Biochemist: The target is a protein from Chloroflexales, annotated as molybdopterin-guanine dinucleotide biosynthesis protein A, possibly just one domain of it. The binder is a nanobody, numbered sequentially along its chain.

Target: MFARVQSVEPSDGQRVRVVFTTGEEREIDLSPYIATGPIFALVRTDPAFFRTVFVDGGTVAWPNGADIDPDVLYHGRTPPWAEATLYTEESRSR

Starting nanobody: QVQLVESGGGLVQAGGSLRLSCAASGYTESILAMGWFRQAPGKEREGVAAMLSEDGKTLYADSVKGRFTISRDKGKNTVYLQMDSLKPEDTATYYCAAVLVTSGGQNTAQWGQGTQVTVSS

Predicted structure:
């Protein structure tokens, strides 16, 4: 794991402002990462629950145990399913 | 800025019950949620139950749903975890956690020291 989240602040909608251990600060739209899966249901449907987001061991996490891998946040701006227009490794070259 | 004190752990036979308590003190108006996590030896820490401060909404892990109940004494900033129908698989160190908002708007977690729950068969 190359990056970890140092701090998280909920922003408007389903966005967060994170500071990585690299010192880099970003505002990230989490909607692609929470769009599916039963564990994320309340994260995506309940704004009060979304805003309970916190840092757990360098991950972005919620009190029900849902979490997002910090490497996905740090490196990935496009979820894999949004990049799957081709089934070759060329989709990875980005 | 917030301190959490857990109590209520112990040794119990399978099928038995325990009630955990977590009392919050300090700057408790910053608390957005309180809840319980657990960690068994060699396993990842997992969420068990949580309660949102704003509306009292509760959340449970599937593995404990119907057996555990989280509740709150609003006047004392204390949350409870009533654990019924306990199984050996529930054996773990249980940690109270609070999600806090800082004056800068960032969220952080405060953790209790943990209390051991051991369920014998």
């Amino acid at each position: 794991m190359f990056a970890r989240v140092q701090s998280v602040e909920p922003s408007d909608g389903q966005r967060v402002r994170v500071v990585f251990t690299t010192g880099e600060e970003r505002e990230i739209d989490l909607s692609p990462y929470i769009a599916t899966g039963p564990i994320f249901a309340l994260v995506r449907t309940d704004p009060a629950f979304f805003r309970t987001v916190f840092v757990d061991g360098g991950t972005v996490a919620w009190p029900n145990g849902a979490d997002i891998d910090p490497d996905v946040l740090y490196h990935g701006r496009t979820p894999p399913w949004a990049e799957a227009t081709l089934y070759t490794e060329e989709s990875r070259s980005r | 800025q917030v301190q959490l004190v857990e109590s209520g752990g112990g040794l119990v036979q399978a099928g038995g019950s325990l009630r955990l308590s977590c009392a919050a003190s300090g700057y408790t108006e910053s608390i957005l949620a309180m809840g319980w996590f657990r960690q068994a030896p060699g396993k990842e820490r997992e969420g068990v139950a949580a309660m949102l401060s704003e509306d009292g909404k509760t959340l449970y892990a599937d593995s404990v749903k119907g057996r555990f109940t989280i509740s709150r004494d609003k006047g004392k900033n204390t949350v409870y975890l009533q654990m019924d129908s306990l199984k050996p698989e529930d054996t773990a160190t249980y940690y109270c956690a609070a999600v806090l908002v800082t004056s800068g708007g960032q969220n952080t977690a405060q953790w209790g020291q943990g209390t051991q729950v051991t369920v014998s068969s």

Where is the site?

Structural biologist: It spans the target's helical residues Leu42, Ala48, Phe49, Arg51 and Thr52, strand residues including Val8, Glu9, Phe54 and Asp56, and loop residues Asp46, Val53, Pro63 and Asn64. All structures and binding effects here are computed, not measured. Each round is compared with the parent, the best design so far.

Biochemist: We begin with A33H+A50L. The binder's Ala33, in CDR1, touches the target's Thr52, and Ala50, in CDR2, touches Pro63.

Structural biologist: The variant is less likely to bind, by the model, and has no reliable pose. The larger side chains may crowd these close contacts, though either change could be responsible.

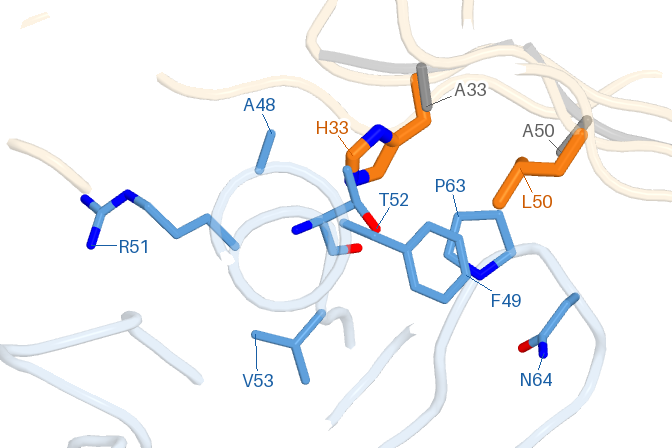
A33H+A50L laid onto the parent's pose near Thr52 and Pro63, with old side chains gray, new ones orange and target residues blue. Throughout, dashed lines are the polar contacts of just the one model drawn; a bond that most other predictions lack is treated as absent in the text.

Biochemist: What about L52K+A109Q? The binder's Leu52, in CDR2, rests against the target's Ala48 and Phe49, and Ala109, in CDR3, against Phe54.

Structural biologist: That is predicted to destabilize the complex, and no dependable pose emerges. Both changes bring polar groups to nonpolar surfaces, where shedding water probably costs more than it returns.

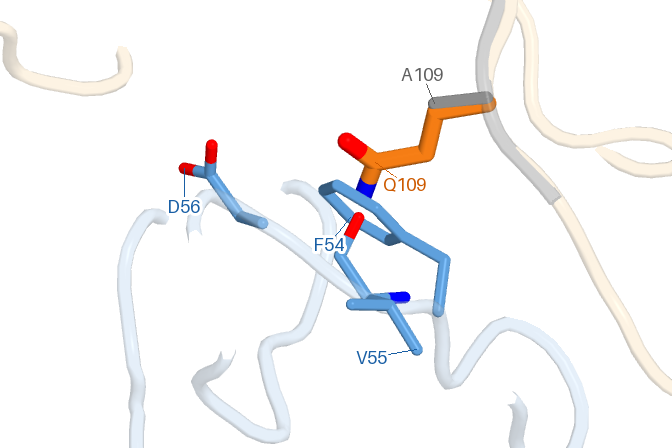
A109Q laid onto the parent's pose beside the target's Phe54, Val55 and Asp56.

Biochemist: Next, L52Q+N107A alters that leucine and CDR3's Asn107. The asparagine pairs backbone to backbone with the target's Val8, hydrogen-bonds to the backbone of Arg51 and Val53, and touches Pro10, Val53 and Phe54.

Structural biologist: By the model, binding becomes less likely, and the placement is uncertain. Alanine has no side-chain amide for hydrogen bonding, while glutamine may suit Phe49 poorly. Their effects can't be separated.

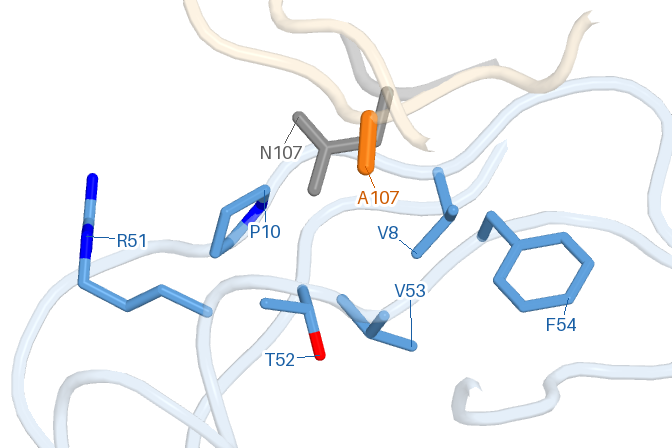
N107A laid onto the parent's pose among the target's Val8, Arg51 and Val53.

Biochemist: And A50M+L52V, at the binder's contacts with Pro63 and with Ala48 and Phe49?

Structural biologist: Predicted binding is about unchanged, so the parent stays. Met50 still meets Pro63, and Val52 keeps Phe49 but loses Ala48. Nonpolar replacements can evidently be accommodated here, and position 50 has room for at least a flexible larger side chain.

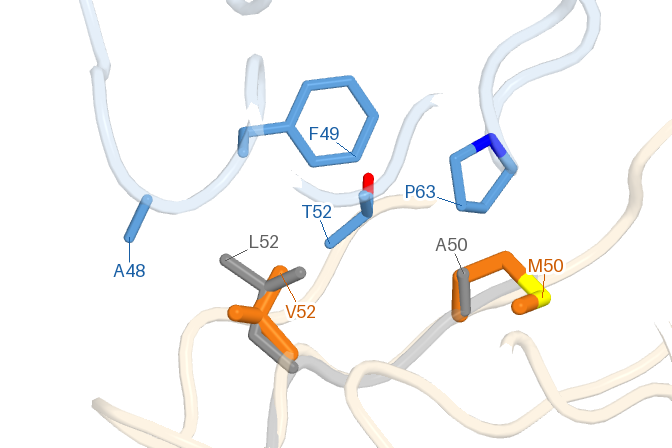
A50M+L52V with the target's Ala48, Phe49 and Pro63.

Biochemist: L52I+V99Y changes the leucine on Phe49 again, along with CDR3's Val99, which lies against the target's Thr52 and Phe54.

Structural biologist: The model rates this one less likely to bind and cannot place it confidently. Tyrosine may be too bulky for valine's space, although isoleucine's different branching could also matter.

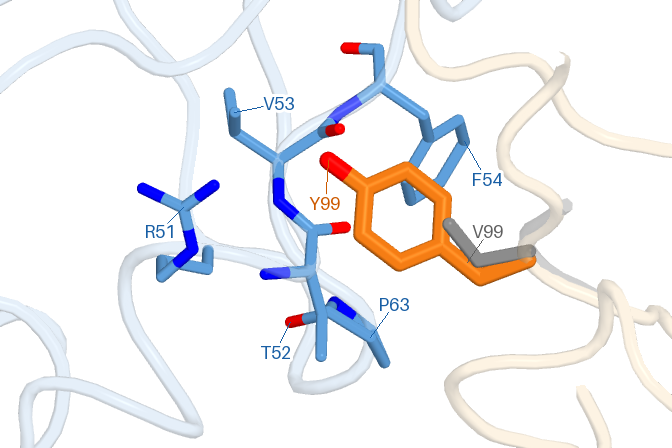
V99Y laid onto the parent's pose near the target's Thr52, Phe54 and Pro63.

Biochemist: How about L59N+Q106S? The binder's Leu59, in CDR2, contacts the target's Leu42 and Phe49, and Gln106, in CDR3, contacts Ser7.

Structural biologist: This pair is predicted to stabilize the complex and becomes the parent. Asn59 gives up Phe49, keeps Leu42 and hydrogen-bonds to the target's Asn64. Ser106 only grazes Ser7, Val8 and Glu9. Elsewhere, Val99 gains Pro63 and Asn107 loses Pro10. The new hydrogen bond is a plausible cause, but the smaller serine may contribute.

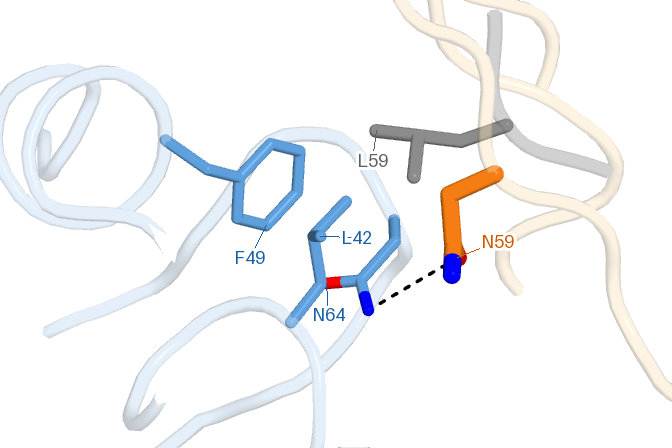
L59N with the target's Leu42, Phe49 and Asn64.

Biochemist: Then L52D+N59L, replacing the binder's leucine on Ala48 and Phe49 and its asparagine bonded to Asn64?

Structural biologist: It is far less likely to bind, by the model, with no trustworthy pose. Leucine cannot make that hydrogen bond, and aspartate puts a charge against a nonpolar patch near the target's own Asp46. Both probably hurt.

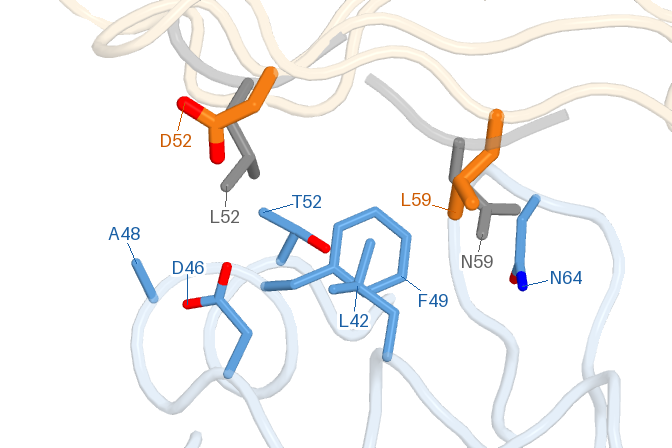
L52D+N59L with the target's Asp46, Phe49 and Asn64.

Biochemist: G104N+G105M is in CDR3. Both glycines skim the target's Glu9, and Gly105 also skims Pro10.

Structural biologist: The prediction is a strongly destabilized complex, without a settled pose. Such faint contacts don't explain it. Glycine permits backbone angles that other residues resist, so the loop may need it at one of these positions.

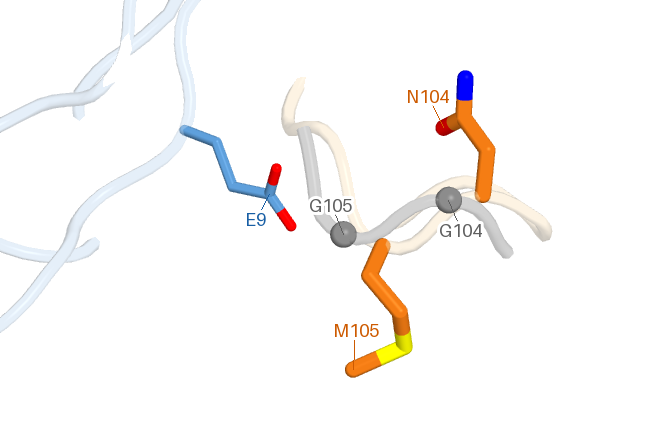
G104N+G105M beside the target's Glu9.

Biochemist: What happens with V99G+S106R? The binder's Val99 now touches Thr52, Phe54 and Pro63, while Ser106 brushes the strand from Ser7 to Glu9.

Structural biologist: Binding becomes much less likely in the model, and the pose is unresolved. Glycine would leave a nonpolar gap and loosen the loop. Arginine might be too large, even with the oppositely charged Glu9 nearby.

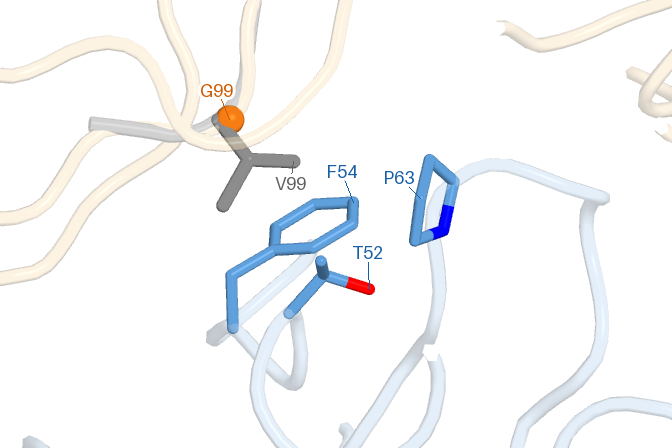
V99G laid onto the parent's pose against the target's Thr52, Phe54 and Pro63.

Biochemist: N59S+N107D changes the binder's asparagine bonded to Asn64 and the one bonded to the backbone of Val8, Arg51 and Val53.

Structural biologist: Together they are predicted to destabilize the complex greatly, leaving no credible pose. Serine may be too short to reach Asn64. Aspartate matches asparagine's shape, but its side chain cannot donate hydrogen bonds and would likely repel backbone carbonyls.

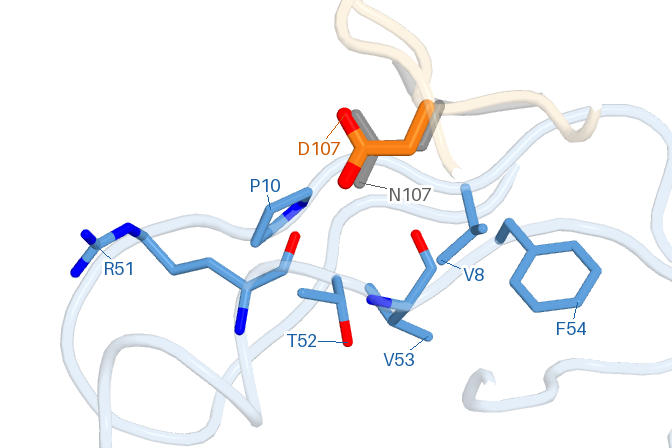
N107D among the target's Val8, Arg51 and Val53.

Biochemist: And N59R+N107H, at those same hydrogen-bonding positions?

Structural biologist: Less likely to bind, by the model. His107 preserves the bonds to the target's backbone and adds contact with Pro10. Arg59 still touches Leu42 and Asn64, but hydrogen-bonds to the backbone of Pro38 instead of to Asn64. The binder's Leu52 gains Thr52 and Lys57 presses against Asp46, while Leu32 loses Thr52 and Ala33 loses Pro63. The larger residues may shift the binder at CDR1's expense.

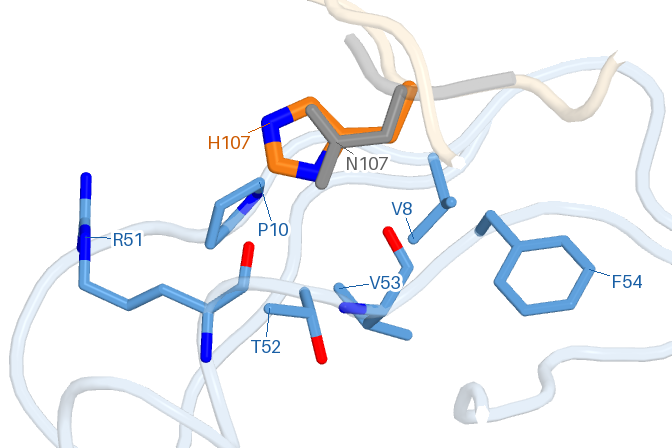
N107H with the target's Val8, Pro10, Arg51 and Val53.

Biochemist: V99K+S106W takes the binder's valine on Thr52, Phe54 and Pro63, and the serine lightly touching the Glu9 strand.

Structural biologist: A large destabilization is predicted, and no convincing pose appears. Lysine would bury a charge among mostly nonpolar groups, and tryptophan may overfill the space beside the strand.

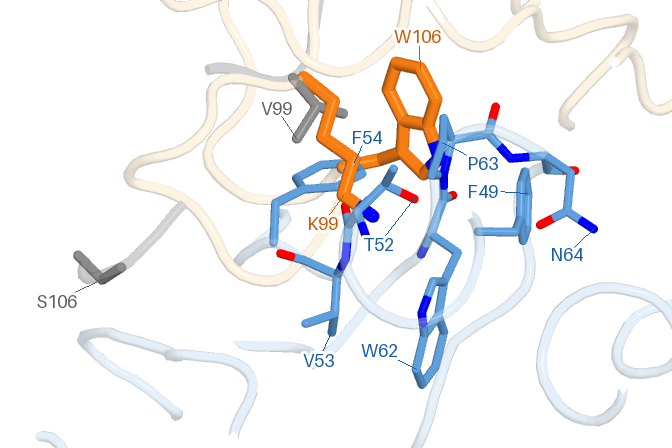
V99K+S106W laid onto the parent's pose, with the target's Thr52, Phe54 and Pro63.

Biochemist: What of N59D+G104Q? The binder's Asn59 touches Leu42 and bonds to Asn64, and Gly104 just reaches Glu9.

Structural biologist: This variant is more likely to bind, by the model, and takes over as parent. Asp59 keeps the same contacts, and Gln104 still only brushes Glu9, so contacts alone don't explain the gain. A carboxylate may accept Asn64's hydrogen bond more strongly, or glutamine may favor a useful loop shape. Since position 104 can do without glycine, suspicion for the G104N+G105M result shifts toward position 105.

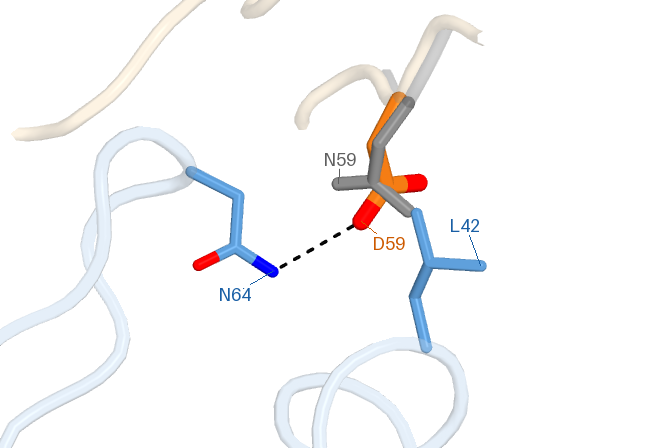
N59D with the target's Leu42 and Asn64.

Biochemist: Now L52N+T108P. The binder's Leu52 covers Ala48 and Phe49, while Thr108, in CDR3, makes slight contact with Phe54.

Structural biologist: The model predicts a severely destabilized complex and offers no firm pose. Asparagine is probably a poor partner for Phe49, and proline could distort the backbone right beside the binder's Asn107.

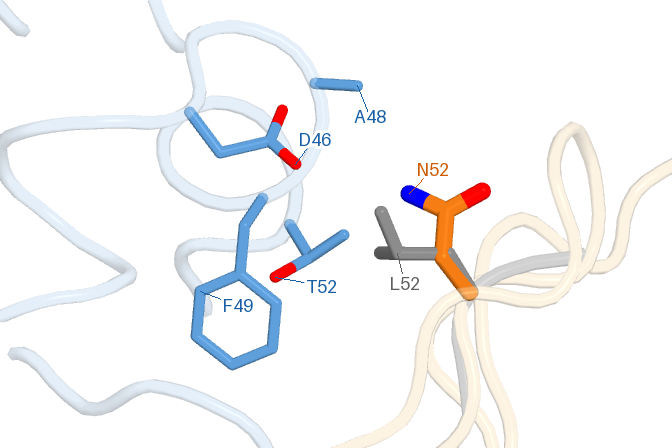
L52N laid onto the parent's pose near the target's Ala48 and Phe49.

Biochemist: And L52N+D59L, pairing that leucine change with replacement of the aspartate that touches Leu42 and bonds to Asn64?

Structural biologist: Predicted binding is far less likely, and the pose is again uncertain. As with L52D+N59L, a polar group faces Phe49 and a nonpolar one faces Asn64, which probably mismatches both.

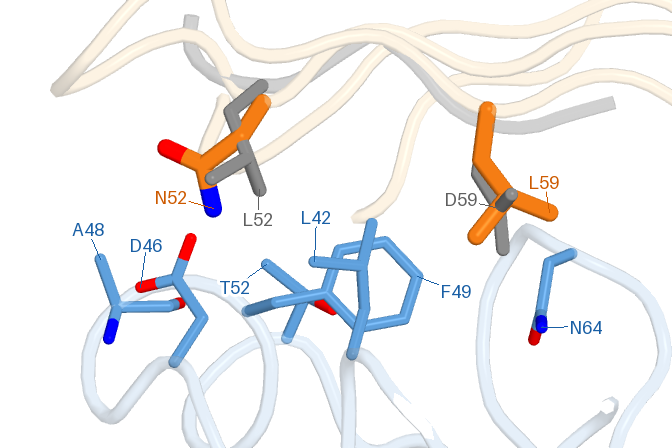
L52N+D59L with the target's Leu42, Phe49 and Asn64.

Biochemist: How does L52I+N107M fare? The binder's Leu52 meets Ala48 and Phe49, and Asn107 touches Phe54 and bonds to the backbone of Val8, Arg51 and Val53.

Structural biologist: It is predicted to destabilize the complex sharply. Ile52 keeps only Phe49. Met107 retains the backbone pairing with Val8 and lies against Pro10, Thr52, Val53 and Phe54, but the hydrogen bonds to Arg51 and Val53 disappear. The binder's Leu32 also loses Thr52, and Ser106 loses Glu9. Extra packing apparently cannot replace those bonds, though isoleucine may share the blame.

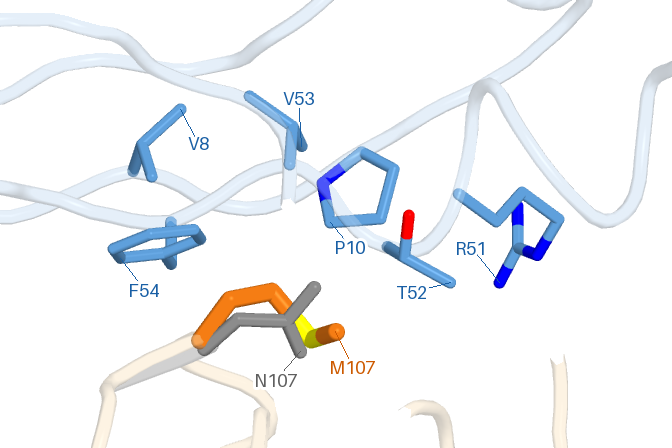
N107M among the target's Val8, Pro10, Arg51, Val53 and Phe54.

Biochemist: Which design is best overall?

Structural biologist: The one carrying L59D+G104Q+Q106S. It is much more likely to bind than the start, by the model, although its predicted interface is only moderately confident.

Final nanobody: QVQLVESGGGLVQAGGSLRLSCAASGYTESILAMGWFRQAPGKEREGVAAMLSEDGKTDYADSVKGRFTISRDKGKNTVYLQMDSLKPEDTATYYCAAVLVTSQGSNTAQWGQGTQVTVSS

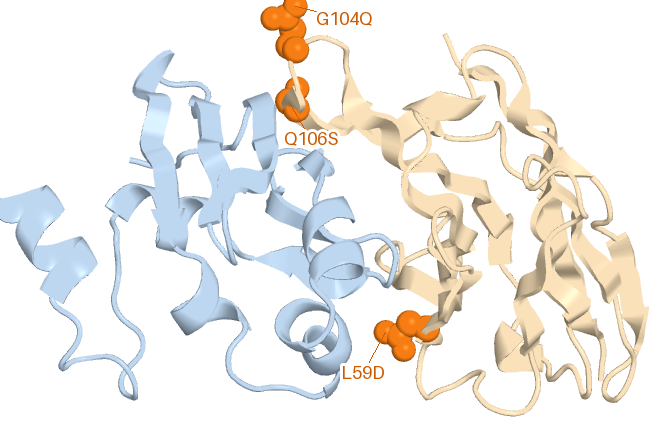
The whole final complex, with the target pale blue, the binder pale orange and the side chains that differ from the start as orange spheres.

Biochemist: So what does this target want from a binder?

Structural biologist: Changes always came in pairs, so each preference is an inference. The predictions favor asparagine at binder position 107, bonding to the target's backbone at Arg51 and Val53, and aspartate or asparagine at 59, bonding to Asn64. They favor modest nonpolar side chains over the nonpolar surface: Leu52 on Ala48 and Phe49, Val99 on Thr52, Phe54 and Pro63, and alanines at 33, 50 and 109.

Around these, the favored design keeps Leu32 on Thr52, framework Phe37 on Pro63, and salt bridges from Arg45 to the target's Asp56 and from Lys57 to Asp46, none of them varied. The binder's Asp55 also sits near Asp46, a possible repulsion left untested. In CDR3, the predictions favor Gln104, Gly105 and a small Ser106. They argue against polar or charged residues at 52, glycine, charge or bulk at 99, large side chains at 106, proline at 108, and giving up the side-chain hydrogen bonds at 59 or 107.